Designing a minibinder against a TIGR01244 family phosphatase

The target is a TIGR01244 family phosphatase from Gammaproteobacteria.

Target sequence: MSNKINIFKISNDYSVAEQIFPEDLTEIKAAGFLAVICNRPDHEEFSQPTADAIADKCKKLGILFYHIPVLNMPIEDESIIKQHLIVKKSDGPVLAYCRSGQRSTVIWHAGLGNKLQIFDK

Starting binder sequence: SYLRELKEAFKSPEGFKRYVARLAEDIRFYGIRSKKILRGIEEELLEKAKGNPELQAFVREEFAKLYAQ

Predicted structure:
Amino acid sequence: MSNKINIFKISNDYSVAEQIFPEDLTEIKAAGFLAVICNRPDHEEFSQPTADAIADKCKKLGILFYHIPVLNMPIEDESIIKQHLIVKKSDGPVLAYCRSGQRSTVIWHAGLGNKLQIFDK
Amino acid sequence: SYLRELKEAFKSPEGFKRYVARLAEDIRFYGIRSKKILRGIEEELLEKAKGNPELQAFVREEFAKLYAQ
């Protein structure tokens, strides 16, 4: 009964996937992910589930959900920092997705330069 | 697919080189020009290529192009 989502583990804390669907979240929860990040803007494709549809299913399953849409250029520094902090502060693995996984991979790499102290105030 | 290429990156030196070149293209496309960000990415890739001087040289060459943009 598994629906085989295409996931690649980049690090112990961070994995990327292609577009996921609400019915995938049960398997995502069972795999141990504590949080899901959608890096895809809504309405890129007609058949695309909205971020809110994914968020609703995450809420029912106790998975944290974040929507950090990555538009084409340039990727905003604020988005890079936010993605990095979610992963850094998570107590378990995070799954990020977009259409192909590319944007989720790039923004994670961009966050590697932000191994900086983040001012609390 | 993109994820298939990513999975192949860690199966051979050739796959790793393709991944690094692809990531460099993506960095340019998304307008990532901060030297701090580029150095952080380069250091991660150099660590992944630890023990392989040819792969490390490739990473350094690709990132030299990015620093020059």

Nothing here is measured in an experiment: structures and binding effects alike are computed predictions.

1. Tyr19, in the binder's second helix, hydrogen-bonds to target His109. What happens when Y19F removes its hydroxyl? The edit is predicted to strengthen binding, and this mutant replaces the starting design as the reference. Phe19 gives up the hydrogen bond and rests against target Thr105, while binder Leu3 picks up target Ile7. The bond may have been worth less than the cost of taking the hydroxyl out of water.

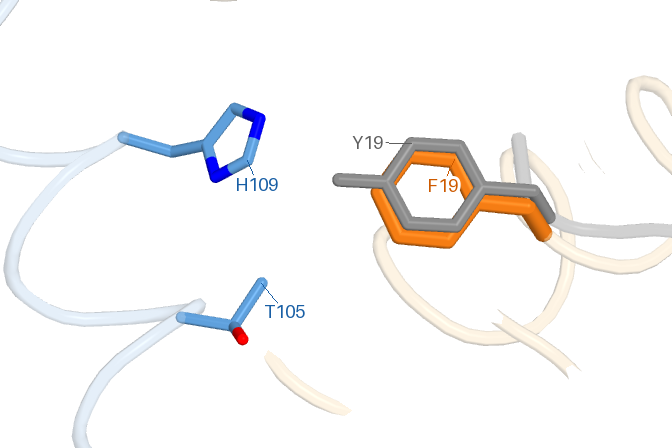
Y19F is shown with the old side chain in gray, the new one in orange, and target Thr105 and His109 in blue. These views use one predicted model apiece and draw its polar contacts as dashes; the discussion ignores those that don't recur across predictions.

2. Lys7, in the binder's first helix, hydrogen-bonds to target Asn6 and lies against target Phe8. How does reversing its charge with K7D turn out? Predicted affinity is about unchanged, so the reference stays. Asp7 keeps the Phe8 contact without the hydrogen bond, which suggests that neither that bond nor the positive charge contributes much.

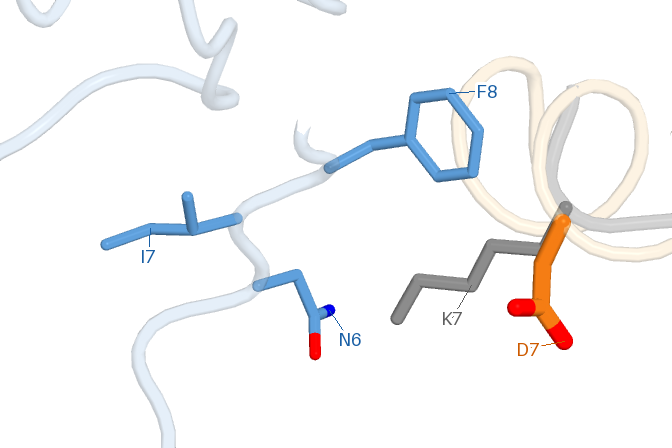
K7D is shown beside target Asn6, Ile7 and Phe8.

3. Tyr2, near the start of the binder's first helix, covers target Gly101, Gln102 and Thr105. What does Y2F do? The predicted effect is negative, and Tyr2 is kept. Phe2 touches the same residues, so the contacts do not explain the loss. The hydroxyl may simply suit these polar surroundings.

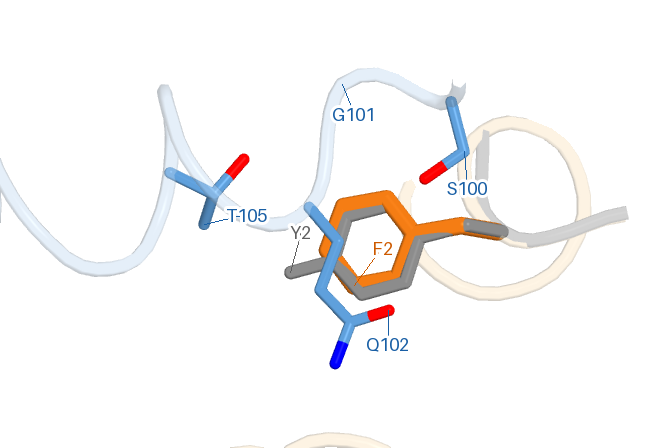
Y2F appears with target Ser100, Gly101, Gln102 and Thr105.

4. Ile41, in the binder's third helix, sits against target His109. What follows from I41D? Predicted affinity decreases sharply, and the edit is dropped. The mutant cannot be placed reliably on the target. A likely cause is that aspartate removes hydrophobic surface and puts a charge where water has limited access.

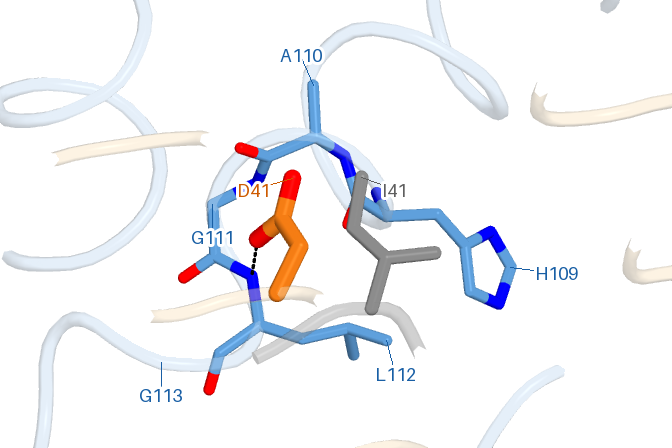
I41D is shown with target His109, Ala110, Gly111, Leu112 and Gly113.

5. One turn further along, binder Glu44 leans on target Leu112. How does E44Q, similar in shape but uncharged, compare? It is inferior by the score, so Glu44 remains. Gln44 still meets Leu112, though binder Leu3 loses target Ile7. The negative charge may be useful near target Lys115, but no salt bridge is seen to confirm this.

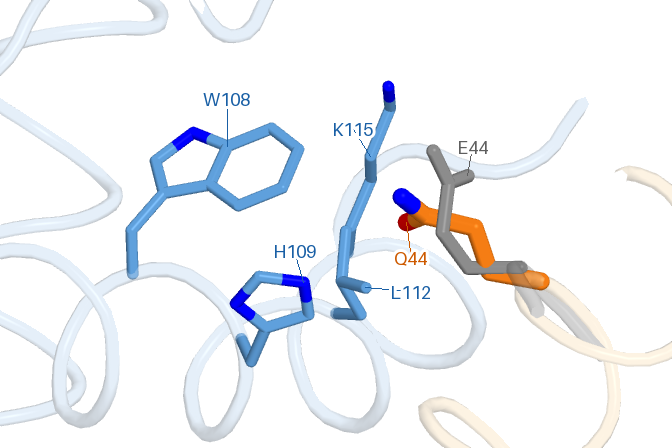
E44Q is drawn with target Trp108, His109, Leu112 and Lys115.

6. Leu3, in the binder's first helix, nestles among target Asn6, Ile7, Ala17 and Glu18. What is the effect of L3W? It is predicted to weaken binding greatly and is not kept. Trp3 gains target Phe8 and Val16 while losing Glu18. Binder Tyr2 gains a hydrogen bond to target Thr105, binder Phe29 and Ile37 reach target Met73 and Gly113 respectively, and binder Lys7 leaves Phe8. Despite the added contacts, the large ring probably fits only by shifting the binder unfavorably.

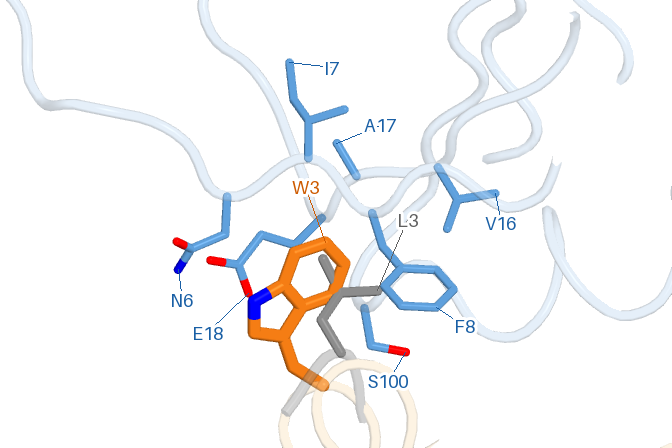
L3W is shown among target Asn6, Ile7, Phe8, Val16, Ala17 and Glu18.

7. Ile37, in the binder's third helix, touches target Ala110. How does I37M fare? Predicted affinity increases, and this mutant, carrying Y19F and I37M, becomes the reference. Met37 meets target Ile80 instead, binder Ile32 in the loop takes over Ala110, and binder Phe29 gains target Met73. The longer, unbranched side chain plausibly reaches hydrophobic surface that isoleucine cannot, while letting its neighbors settle.

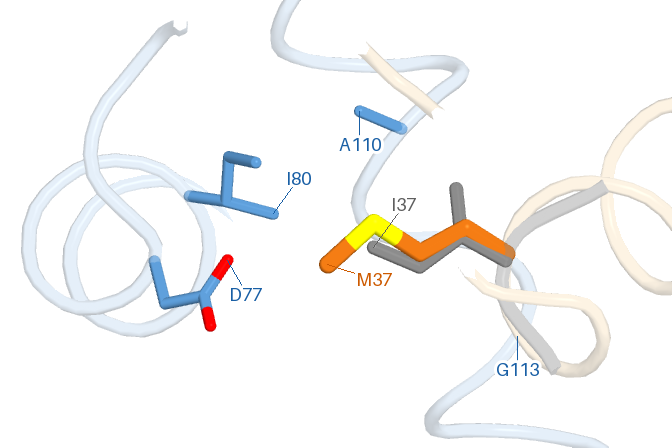
I37M appears with target Asp77, Ile80, Ala110 and Gly113.

8. Gly40, in the same binder helix, only grazes target Leu112, Gly113 and Leu116. What comes of adding a methyl group with G40A? The predicted effect is neutral, and the reference stands. Ala40 makes contact with Leu112, but binder Met37 loses target Ile80, so the gain and the loss may cancel.

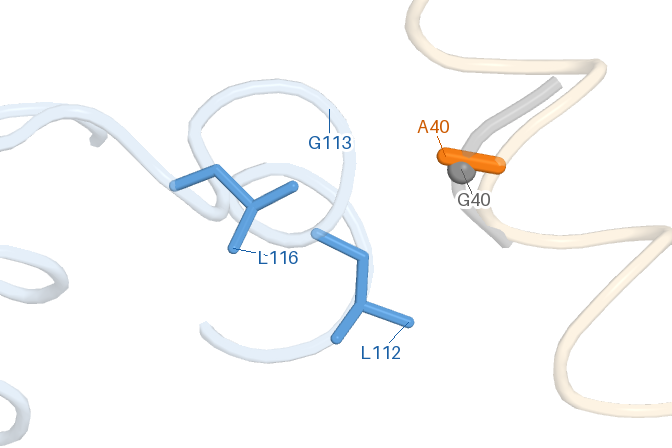
G40A is shown beside target Leu112, Gly113 and Leu116.

9. Leu23, in the binder's second helix, presses on target His109. What does L23Y bring? The mutant is far inferior by the score, and Leu23 stays. Tyr23 hydrogen-bonds to His109 and to the backbone of target Thr105, and lies against both and target Val106. Binder Tyr30 and Met37 gain target Gln102 and Ala110 respectively, while binder Asp26 loses Val106. These contacts hardly explain so large a loss, but crowding and burial of the hydroxyl may outweigh the new bonds.

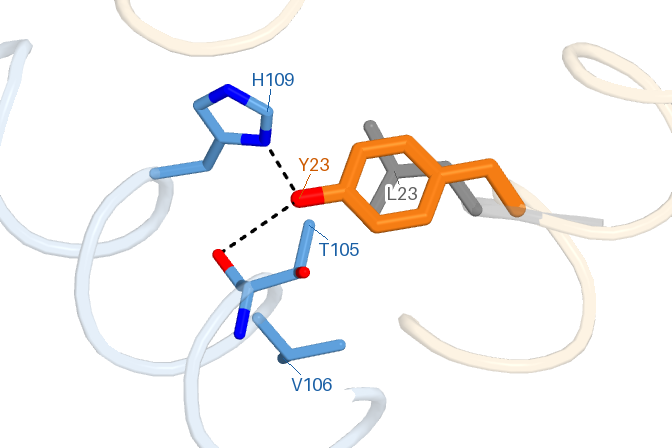
L23Y is drawn with target Thr105, Val106 and His109.

10. Binder Tyr2 still lies across target Gly101, Gln102 and Thr105. What happens with Y2Q? The predicted effect is strongly negative, and the edit is discarded. No trustworthy bound arrangement emerges. Taken with the milder loss from Y2F, this suggests that the aromatic ring provides the main support and the hydroxyl adds to it.

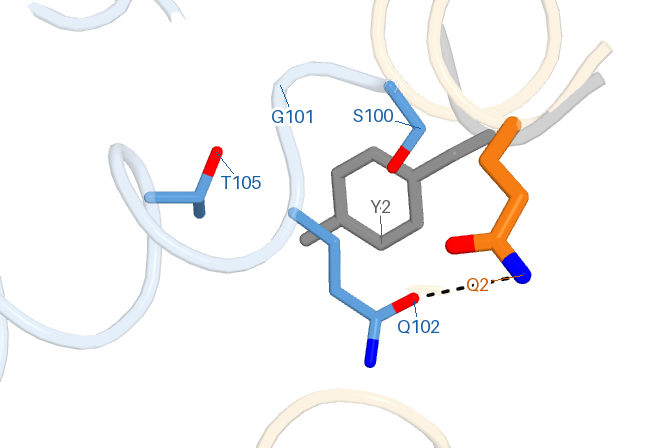
Y2Q is shown with target Ser100, Gly101, Gln102 and Thr105.

11. Phe10, in the binder's first helix, meets target Phe8. How does adding a hydroxyl with F10Y play out? The mutant is about level by the score and is not adopted. Tyr10 keeps the Phe8 contact, although binder Phe29 loses target Met73. Either aromatic ring seems able to serve here.

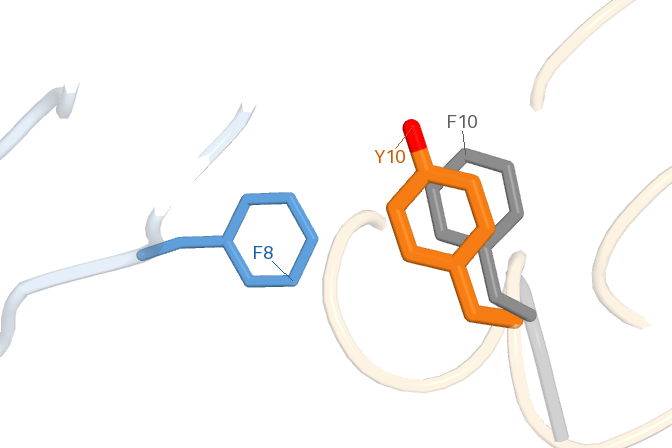
F10Y appears next to target Phe8.

12. In the current reference, binder Phe19 only brushes target Thr105 and His109. What does F19R do? It is predicted to weaken binding, so Phe19 is retained. Arg19 makes only a glancing contact with Thr105, which explains little. Since tyrosine and arginine both trail phenylalanine, the position probably prefers a nonpolar side chain, perhaps partly for the binder's own packing.

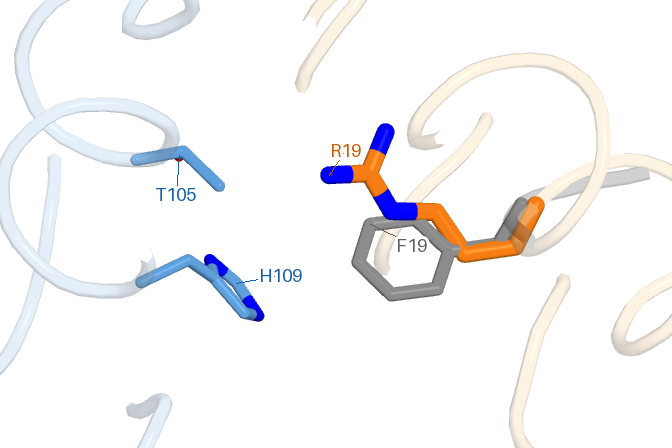
F19R is shown beside target Thr105 and His109.

13. Lys36, in the binder's third helix, runs along target Gly113, Asn114 and Gln117. What results from shortening it with K36T? Predicted affinity holds about steady, and the reference is unchanged. Thr36 keeps Gly113 and Gln117 but loses Asn114, so that contact and the charge both appear dispensable.

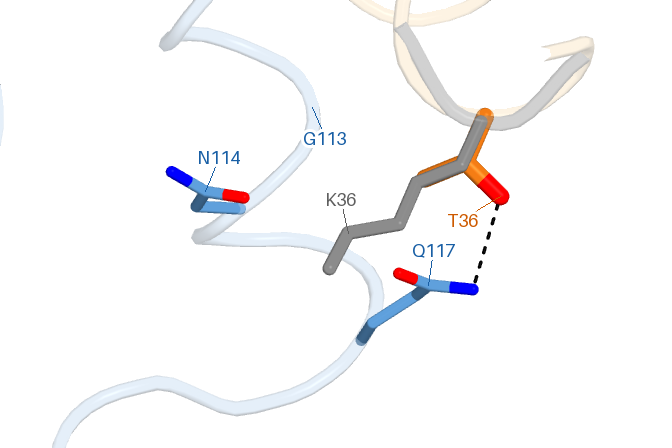
K36T is drawn with target Gly113, Asn114 and Gln117.

14. What if the same binder Lys36, with the same contacts, becomes aromatic through K36F? The predicted effect is negligible, and Lys36 stays. Like threonine, Phe36 touches target Gly113 and Gln117. Such different side chains behaving alike points to a tolerant position, probably at the rim of the interface.

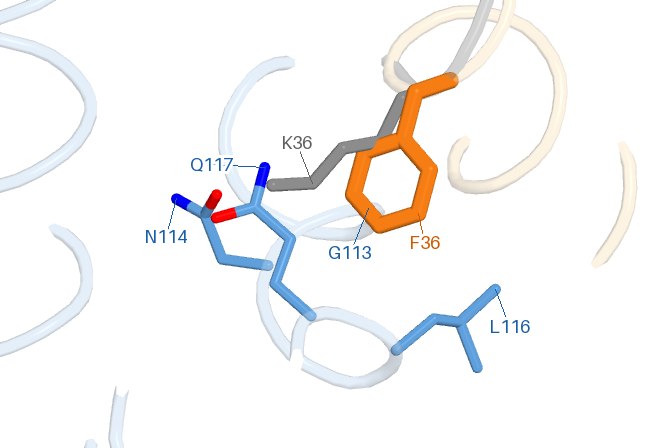
K36F appears with target Gly113, Asn114, Leu116 and Gln117.

15. Binder Lys7 hydrogen-bonds to target Asn6 and touches target Phe8. How does the uncharged K7M compare? It is about equal by the score and is not carried forward. Met7 rests on Asn6 without the hydrogen bond and leaves Phe8. Together with K7D, this implies that neither of the lysine's interactions is essential.

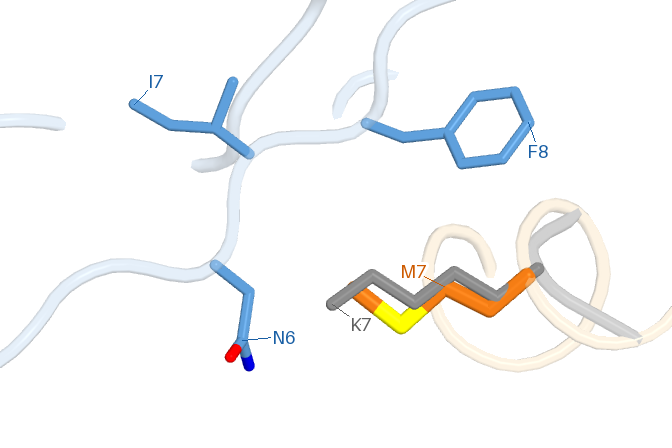
K7M is shown with target Asn6, Ile7 and Phe8.

16. Leu6, in the binder's first helix, also lies against target Phe8. What is the result of L6Q? Predicted affinity decreases steeply, and Leu6 is kept. The modelled complex is too uncertain to assign contacts. Glutamine is close to leucine in size, so the likely problem is a polar amide where hydrophobic packing is needed.

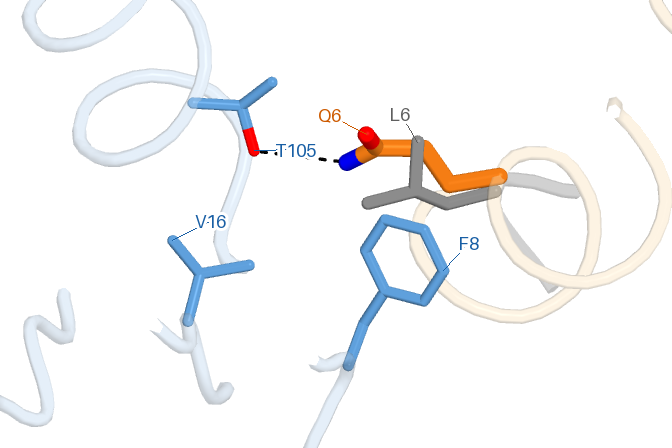
L6Q is drawn beside target Phe8, Val16 and Thr105.

17. Binder Leu3 now contacts target Asn6, Ala17 and Glu18. What happens with L3A? The edit is predicted to weaken binding severely, and the reference stands. No dependable placement is found for the mutant. Alanine probably leaves too much space unfilled, and with L3W also faring badly, the site appears to need a side chain of medium size.

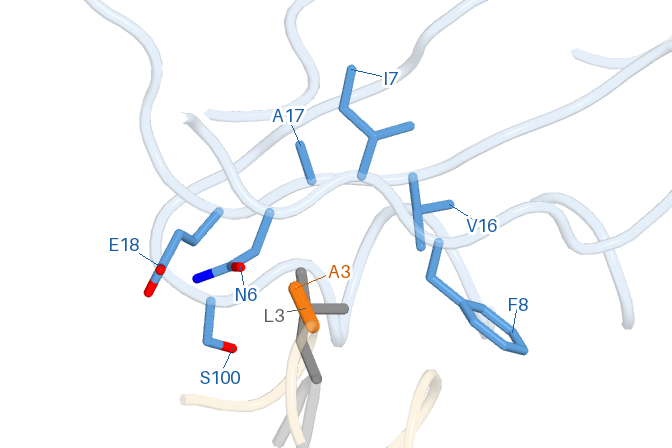
L3A is shown among target Asn6, Ile7, Phe8, Val16, Ala17 and Glu18.

The best design carries Y19F and I37M. It is far superior to the starting design by the score, and its interface is predicted with confidence.

Final binder sequence: SYLRELKEAFKSPEGFKRFVARLAEDIRFYGIRSKKMLRGIEEELLEKAKGNPELQAFVREEFAKLYAQ

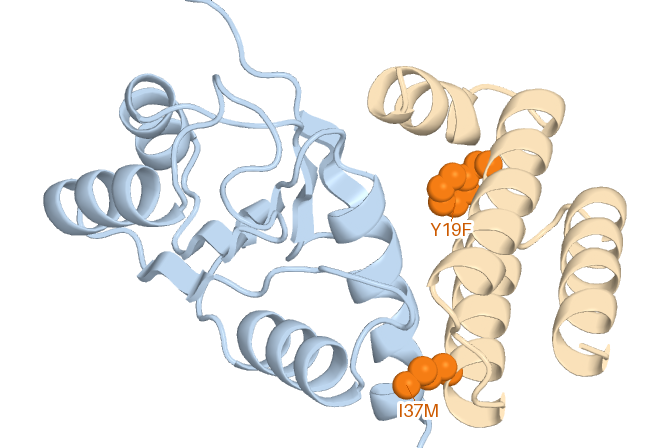
The whole final complex is shown with the target in pale blue, the binder in pale orange, and the side chains changed by Y19F and I37M as orange spheres.

The predictions favor a binder that meets this target with well-fitted, mostly hydrophobic side chains. On the first helix, they favor tyrosine at position 2 against target Gly101, Gln102 and Thr105, leucine at 3 beside target Ala17, and leucine at 6 on target Phe8. On the other helices, they favor aliphatic Leu23 and Ile41 against target His109, nonpolar Phe19, flexible Met37 reaching target Ile80, and negatively charged Glu44 beside target Leu112. Binder Asp26, Phe29, Tyr30 and Ile32 also make contact, including a backbone hydrogen bond between Tyr30 and target Ile75, but their importance is untested.

Binder positions 7, 10, 36 and 40 tolerate the edits tried, with no predicted gain. The predictions argue against polar or charged replacements at 6, 19 and 41, bulky rings at 3 and 23, shrinking position 3, removing the ring or hydroxyl at 2, and neutralizing 44. They favor a suitable size and polarity at each position over simply adding contacts or hydrogen bonds.